The starting design is a nanobody modelled against a helical surface of an LXG domain-containing protein from Bacillus.

Target: MGKQPLTEEQFSFVQQYVDLLTTIEEGFVYVINSFEDYSKTESDQMLSDIFAALYQVANVNETLQSIFADDIQEVIDRFETVAEQASQLNGFFNDQRMKEQVIKESLYPAFHAWAQEMEQVLAPYVRI

Starting nanobody: EVQLVESGGGLVQAGGSLRLSCVASGIDLDDSPIAWYRQPPGNERDWVATIFLTFTRYADSVKGRFTVSRDNAKNTLYLQMNSLEPEDTATYYCWDLEDLIWGQGTLVTVSS

In silico complex, binder last:
């Protein structure tokens, strides 16, 4: 099945969507490194910004689905797994050990795997 | 209705500086990634920089020369462009990820 060309607006949307995923990836790496490197003093703000960015991914996934009907929809839907991992932190802000464990062992691995898959399926629409 | 209005473009000599503005209405700039793009004469639009929350990202061609920033009280995004080169000549646009809209653009001409 051939791929339809994107409009200029859709191209910019996909480009910035992928950039948002890269930004979140870099944010997670900073936060995880901060668990063992106290010279990294911005980790609480960075984690808060990561959650806001994940919320924005959820918001714009509806637009992404409208651009890429059946081709990519299953990958987009797997973002729900990432969202479920993020929700584990909502009630446990007092337990730093549990917070670090969930981020390192559940949330970041889920996001990383999903984001890599998204970047692979979106690659034909962003850059050669 | 969401609108983005760019301003601050003009003619500048190589090595000079300009600051562009993008004023938003109908959205809060905090709520969505906002990007600067540029369209050189006769070419496609190229990404320049993106800001969202504390995150900033830049195209390699402008790193170290351009800085994006935001004034939430004025709902305005800025692009500070330093050490301008003739290759920076373009119409500059801001773009909102959530609403998929462009501003009208502001022309920057860098003369050698």
């Amino acid at each position: 099945m051939g791929k339809q060309p994107l409009t200029e607006e859709q191209f910019s949307f996909v480009q910035q969507y992928v950039d948002l995923l890269t930004t979140i990836e870099e944010g997670f790496v900073y936060v995880i490194n901060s668990f063992e490197d106290y010279s990294k003093t911005e980790s609480d703000q960075m984690l808060s910004d990561i959650f806001a960015a994940l919320y924005q991914v959820a918001n714009v996934n509806e637009t992404l689905q409208s651009i890429f009907a059946d081709d990519i929809q299953e990958v987009i839907d797997r973002f729900e797994t990432v969202a479920e991992q993020a929700s584990q932190l909502n009630g446990f802000f007092n337990d730093q050990r549990m917070k670090e464990q969930v981020i390192k062992e559940s949330l970041y691995p889920a996001f990383h795997a999903w984001a890599q898959e998204m970047e692979q399926v979106l690659a034909p629409y962003v850059r050669i | 209705e969401v609108q983005l209005v760019e301003s601050g473009g003009g003619l500048v000599q190589a090595g000079g500086s300009l600051r562009l503005s993008c004023v938003a209405s109908g959205i809060d700039l905090d709520d969505s990634p906002i990007a600067w793009y540029r369209q050189p004469p006769g070419n496609e639009r190229d990404w320049v920089a993106t800001i969202f929350l504390t995150f900033t990202r830049y195209a390699d061609s402008v790193k170290g020369r351009f800085t994006v920033s935001r004034d939430n009280a004025k709902n305005t995004l800025y692009l500070q462009m330093n050490s301008l080169e003739p290759e920076d000549t373009a119409t500059y646009y801001c773009w909102d990820l959530e609403d998929l809209i462009w501003g009208q653009g502001t022309l920057v001409t860098v003369s050698s």

Residues are numbered sequentially along each chain, not by an antibody scheme. The nanobody's CDR2 lies against the target's Leu20, Thr23 and Asp49, while CDR3 covers the target's Ser12, Phe13 and Gln16. Framework Tyr37 hydrogen bonds to the target's Gln15 and Gln16. Every structure and effect here comes from a prediction model, and nothing was measured in a lab. Mutations are always in the nanobody, and each variant is compared with the baseline, the best design so far.

The first variant has tyrosine in place of Leu53 and lysine in place of Arg57, both in CDR2. It is predicted to bind much more weakly. Leu53 packed on the target's Asp49, and Arg57 formed salt bridges with its Asp19 and Glu26. Lysine keeps the charge but may span two carboxylates less well than arginine. The model cannot place this variant reliably, so new contacts are unknown.

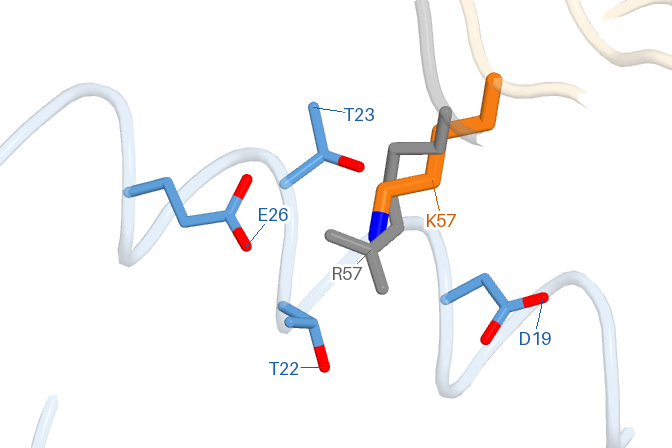
Lysine in place of Arg57 near the target's Asp19 and Glu26, with the old side chain gray, the new one orange and target residues blue. Here and below, any dashes link polar atoms that lie close in one sampled model; the text follows the consensus of the predictions, so the two can differ.

Valine in place of Phe52, with prolines in place of Leu53 and CDR3's Glu98, makes binding far less likely, by the model. Phe52 lay against the target's Leu20, Ala53 and Gln56, while Glu98 only grazed the surface. No dependable pose emerges, perhaps because valine fills less space and prolines constrain the loops.

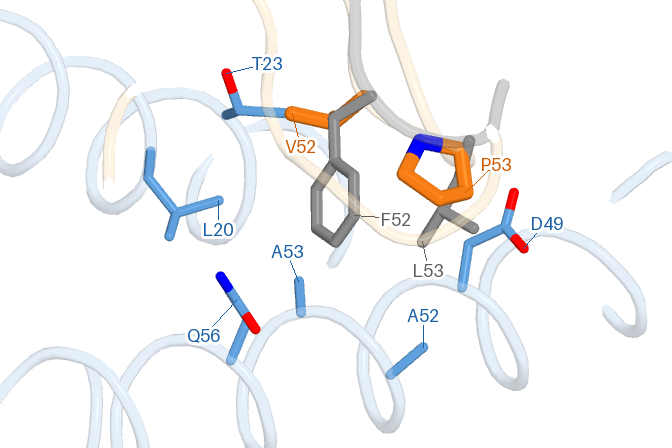
Valine and proline in place of Phe52 and Leu53, overlaid on the earlier pose near the target's Leu20, Asp49 and Gln56.

Methionines in place of Ser32 and Thr50, plus arginine in place of Leu97, are predicted to weaken binding greatly, leaving the pose uncertain. CDR1's Ser32 was peripheral, but Thr50 hydrogen bonded to the target's Gln16, which methionine cannot readily do. Leu97 packed on the target's Phe13 and Gln16, probably an awkward place for a charge.

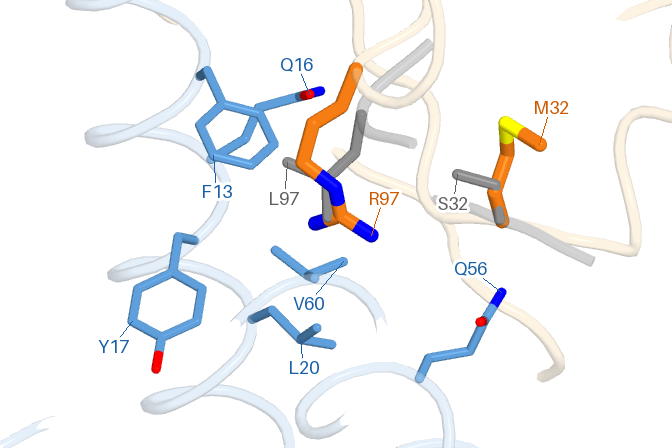
Arginine and methionine in place of Leu97 and Ser32, with the target's Phe13, Gln16 and Gln56.

With isoleucine in place of Leu29 and arginine in place of Leu100, predicted binding is essentially unchanged. Neither residue at position 29 steadily contacts the target. Arg100 keeps leucine's packing on the target's Phe13 and Thr63 and adds a salt bridge to its Glu9. The contacts do not explain why this brings no gain, and the starting design remains the baseline.

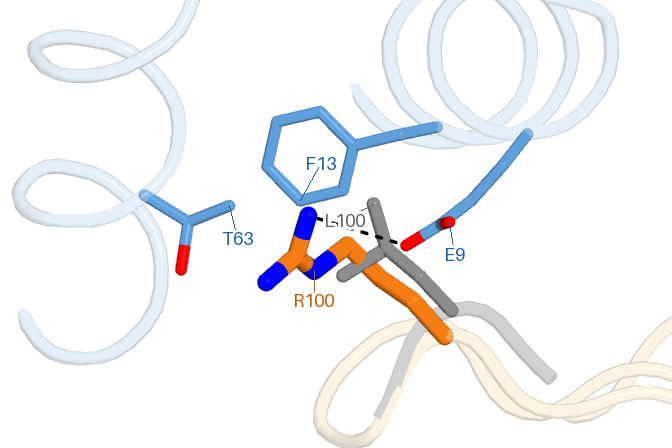
Arginine in place of Leu100 beside the target's Glu9, Phe13 and Thr63.

Next come valine in place of Phe55, histidine in place of Leu97 and isoleucine in place of Leu100. The model finds this variant much less likely to bind and settles on no pose. Phe55 covered the target's Thr23, Met46 and Asp49, and both leucines touched its Phe13, so two nonpolar patches may be disturbed at once.

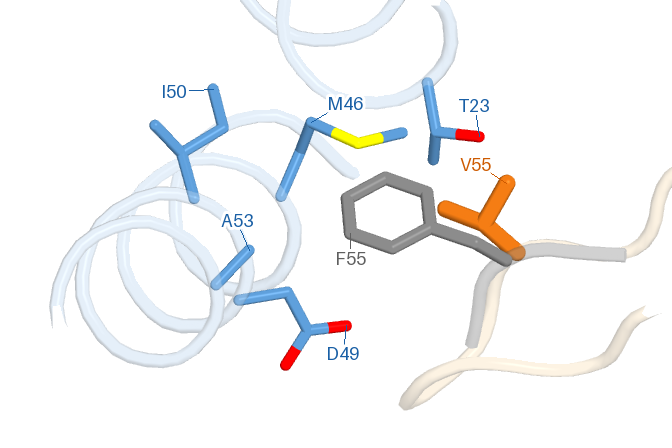
Valine in place of Phe55, overlaid on the earlier pose near the target's Thr23, Met46 and Asp49.

Glutamate in place of Asp31, tyrosine in place of Thr50 and glutamine in place of Phe55 sharply weaken predicted binding. Asp31 merely brushed the target's Gln56. With no reliable pose, one can only infer that tyrosine crowds the target's Gln16 or that polar glutamine suits its Met46 poorly.

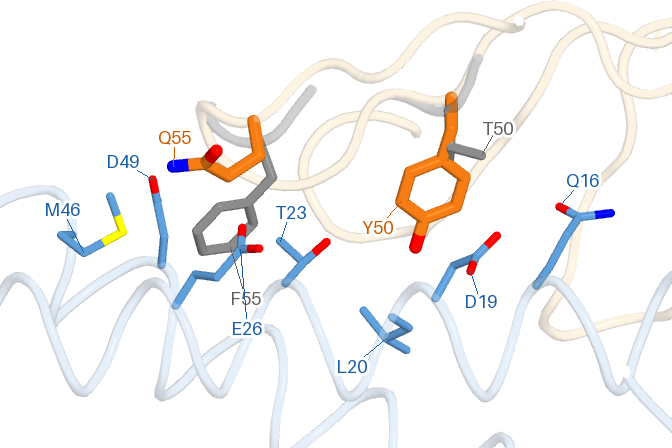
Glutamine and tyrosine in place of Phe55 and Thr50, with the target's Gln16, Thr23 and Met46.

A variant with asparagine in place of Thr50 and leucine in place of Arg57 is predicted to bind far more weakly. Its placement is unresolved. Asparagine could still hydrogen bond, though with different geometry, but leucine cannot form salt bridges with the target's Asp19 and Glu26.

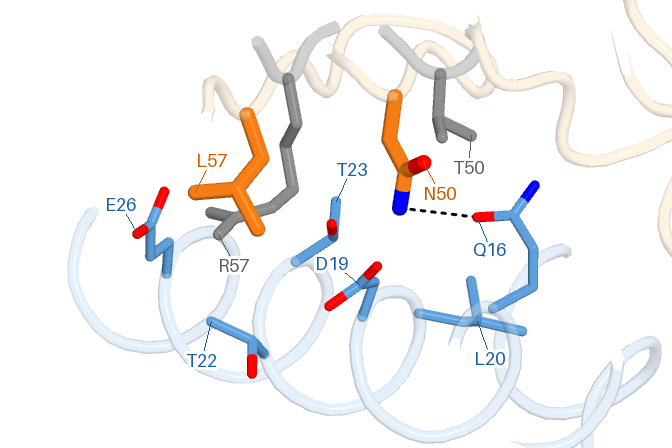
Leucine and asparagine in place of Arg57 and Thr50, near the target's Gln16, Asp19 and Glu26.

Serine in place of Thr54 and leucine in place of Phe55 leave the nanobody much less likely to bind, by the model, with no trustworthy pose. Serine retains the hydroxyl that threonine offered the target's Asp49. Suspicion therefore falls on the loss of the ring beside the target's Met46, although the two mutations are not separated.

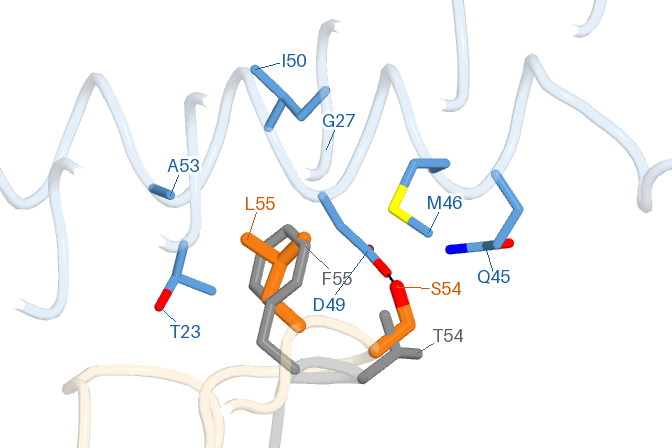
Leucine and serine in place of Phe55 and Thr54, by the target's Thr23, Met46 and Asp49.

Asparagines in place of Ser32 and Ala35, both in CDR1, are predicted to weaken binding severely. Ala35 packed against the target's Gln16, where a larger side chain may not fit, but no convincing pose is available to check this.

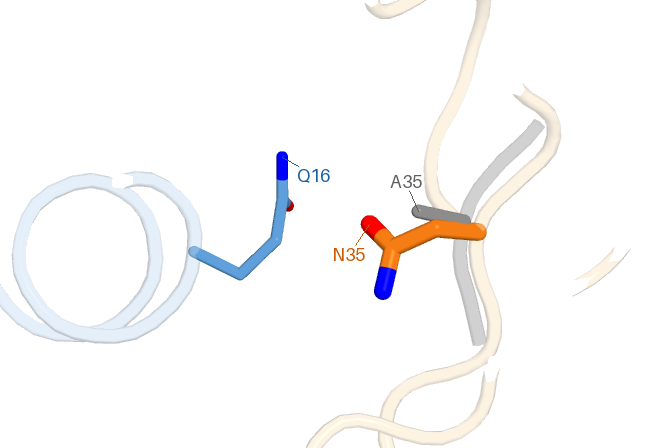
Asparagine in place of Ala35 next to the target's Gln16.

With prolines in place of Ala35 and Leu53 and glutamate in place of Phe52, predicted binding is again far weaker. The model finds no clear fit. Glutamate would bring negative charge near the target's nonpolar Leu20 and acidic Asp49, and either proline could distort the backbone.

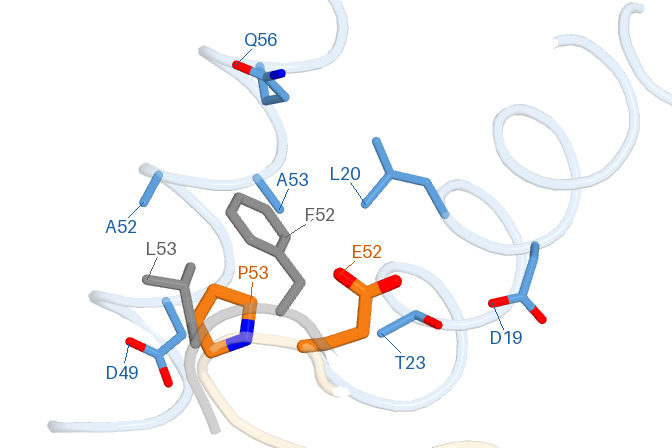
Glutamate and proline in place of Phe52 and Leu53, overlaid on the earlier pose near the target's Leu20 and Asp49.

Leucine in place of Phe52 and glutamine in place of Glu98 are predicted to strengthen binding. Leu52 packs on the target's Thr23 and Asp49 rather than its Leu20, Ala53 and Gln56. Gln98 turns a glancing contact into a hydrogen bond with the target's Gln56, and the nanobody's Tyr37 switches its hydrogen bonding to the target's Asp19. Either mutation could be responsible, and both enter the new baseline.

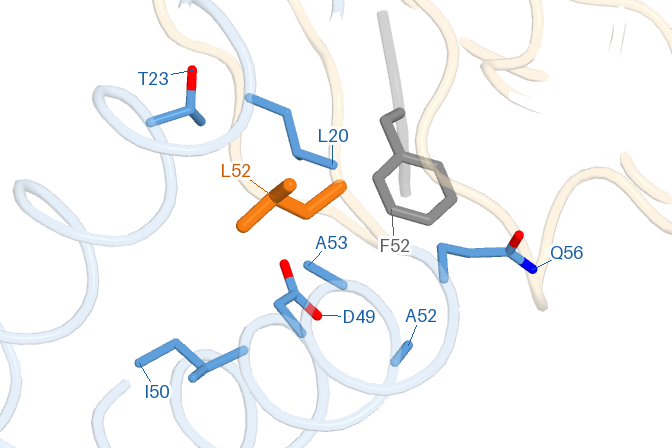
Leucine in place of Phe52 among the target's Leu20, Thr23, Asp49 and Gln56.

Serines in place of Phe55 and Arg57 make binding much less likely than for this baseline, by the model. The pose becomes uncertain, plausibly because serine can replace neither the ring's packing on the target's Thr23 and Met46 nor the salt bridge to its Glu26.

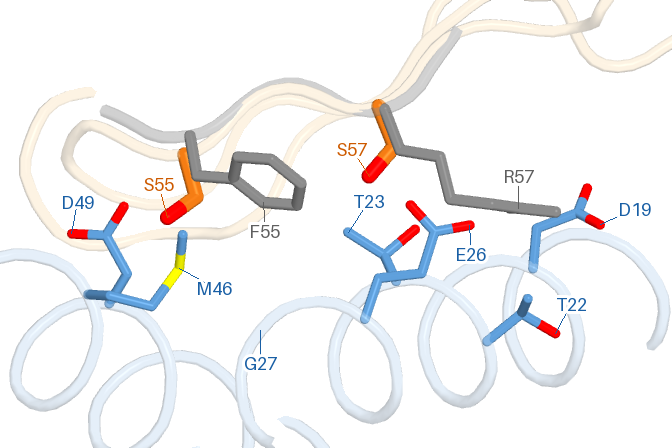
Serines in place of Arg57 and Phe55, overlaid on the earlier pose near the target's Thr23, Glu26 and Met46.

Asparagine in place of Leu53 and arginine in place of Leu97 are predicted to weaken binding substantially, and no firm pose results. Leu53 packed on the target's Ser48, Asp49 and Ala52, and Leu97 on its Phe13, Gln16, Tyr17 and Val60. Burying a charge in that largely nonpolar second site is probably costly.

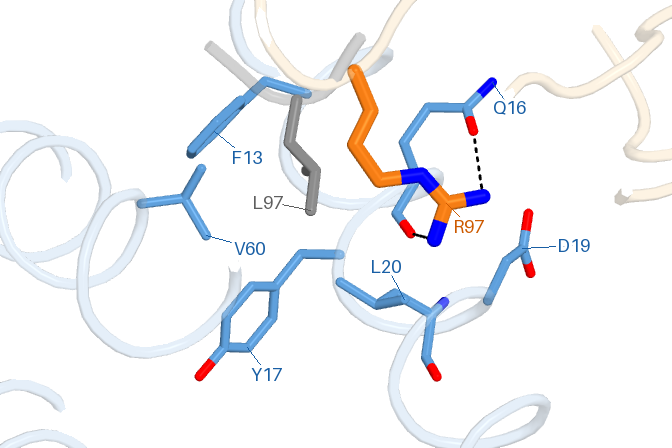
Arginine in place of Leu97 amid the target's Phe13, Gln16, Tyr17 and Val60.

The next variant has valine in place of Pro33, phenylalanine back in place of Leu52 and arginine in place of Leu53. It is predicted to bind more tightly. Arg53 adds a salt bridge to the target's Asp49, where leucine could only pack. Phe52 rests on the target's Ala52, Ala53 and Gln56, while Val33 keeps only proline's contact with the target's Leu20. The nanobody's Tyr37 regains its original hydrogen bonds, and its Asp31 backbone gains one to the target's Gln56. Charge pairing may contribute, but no mutation is isolated, and all three join the baseline.

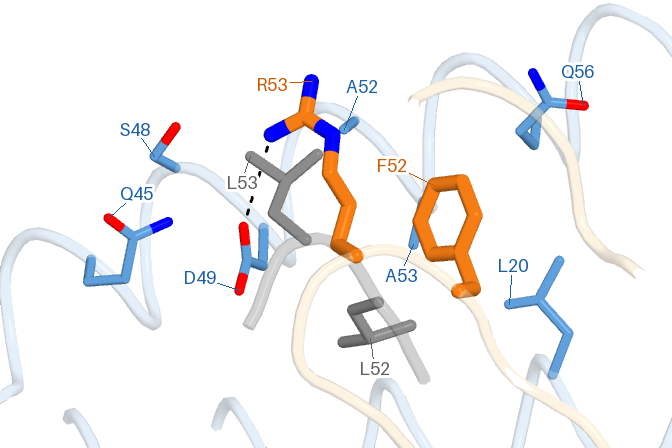
Phenylalanine and arginine in place of Leu52 and Leu53, with the target's Asp49, Ala52, Ala53 and Gln56.

Proline in place of Thr54, tyrosine in place of Phe55 and valine in place of Arg57 greatly weaken predicted binding. The nanobody adopts a different pose, with these residues against the target's Ala58, Phe79, Glu80 and Glu84. Losing the hydrogen bond to the target's Asp49 and both salt bridges of Arg57 may be what releases it from the original site.

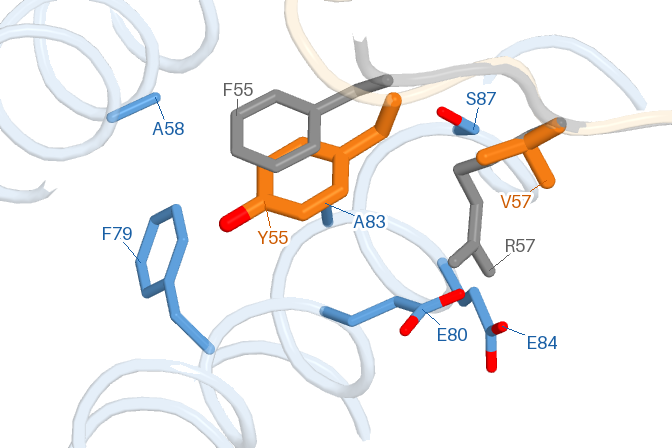
Tyrosine and valine in place of Phe55 and Arg57 near the target's Phe79, Glu80 and Glu84, with the old binder overlaid on the new pose.

With serine in place of Thr54 and arginine in place of Leu100, the nanobody is more likely to bind, by the model. Ser54 keeps the hydrogen bond to the target's Asp49 and adds one involving the backbone. Arg100 still packs on the target's Phe13, and now forms a salt bridge with its Glu9 and a hydrogen bond with its Thr63. Both mutations are kept. Each appeared earlier in a variant that brought no gain, so their value seems to depend on the accompanying residues.

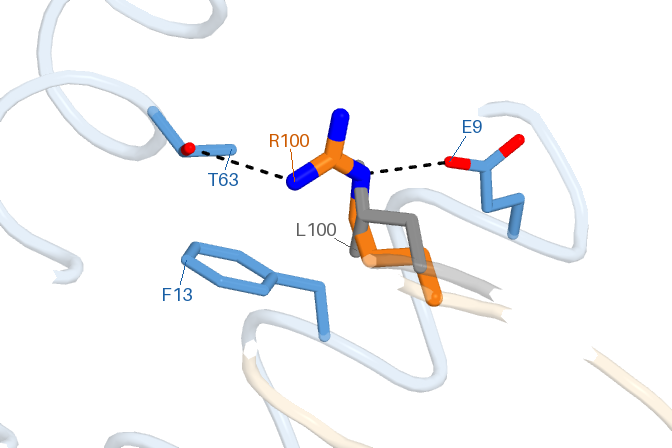
Arginine in place of Leu100 with the target's Glu9, Phe13 and Thr63.

This last variant is the best overall, with a confidently modelled interface and much stronger predicted binding than the start. It carries Val33, Arg53, Ser54, Gln98 and Arg100, although Gln98 no longer shows a steady contact.

Final nanobody: EVQLVESGGGLVQAGGSLRLSCVASGIDLDDSVIAWYRQPPGNERDWVATIFRSFTRYADSVKGRFTVSRDNAKNTLYLQMNSLEPEDTATYYCWDLQDRIWGQGTLVTVSS

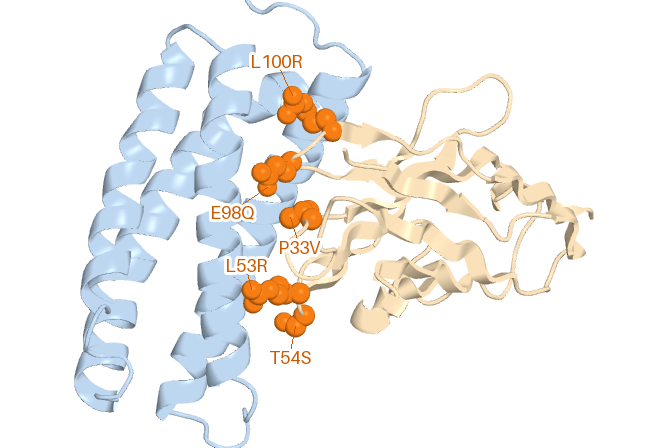
The final complex, with the target pale blue, the nanobody pale orange and side chains that differ from the start as orange spheres.

Because mutations always came in groups, the lessons for single positions are inferences. The predictions favor arginines at nanobody positions 53, 57 and 100, facing the target's Asp49, its Asp19 and Glu26, and its Glu9, respectively, with a small hydroxyl side chain at 54 also engaging Asp49. Between these they favor nonpolar packing: phenylalanine or leucine at 52, phenylalanine at 55 against the target's Thr23 and Met46, and leucine at 97 alongside Trp95 on its Phe13. Around the target's Gln16, they favor keeping the nanobody's small Ala35 and its hydrogen-bonding Tyr37 and Thr50. They argue against new prolines in CDR2, charge at 52 or 97, larger residues at 35 or 50, and replacing Phe55 or Arg57, even with close chemical relatives.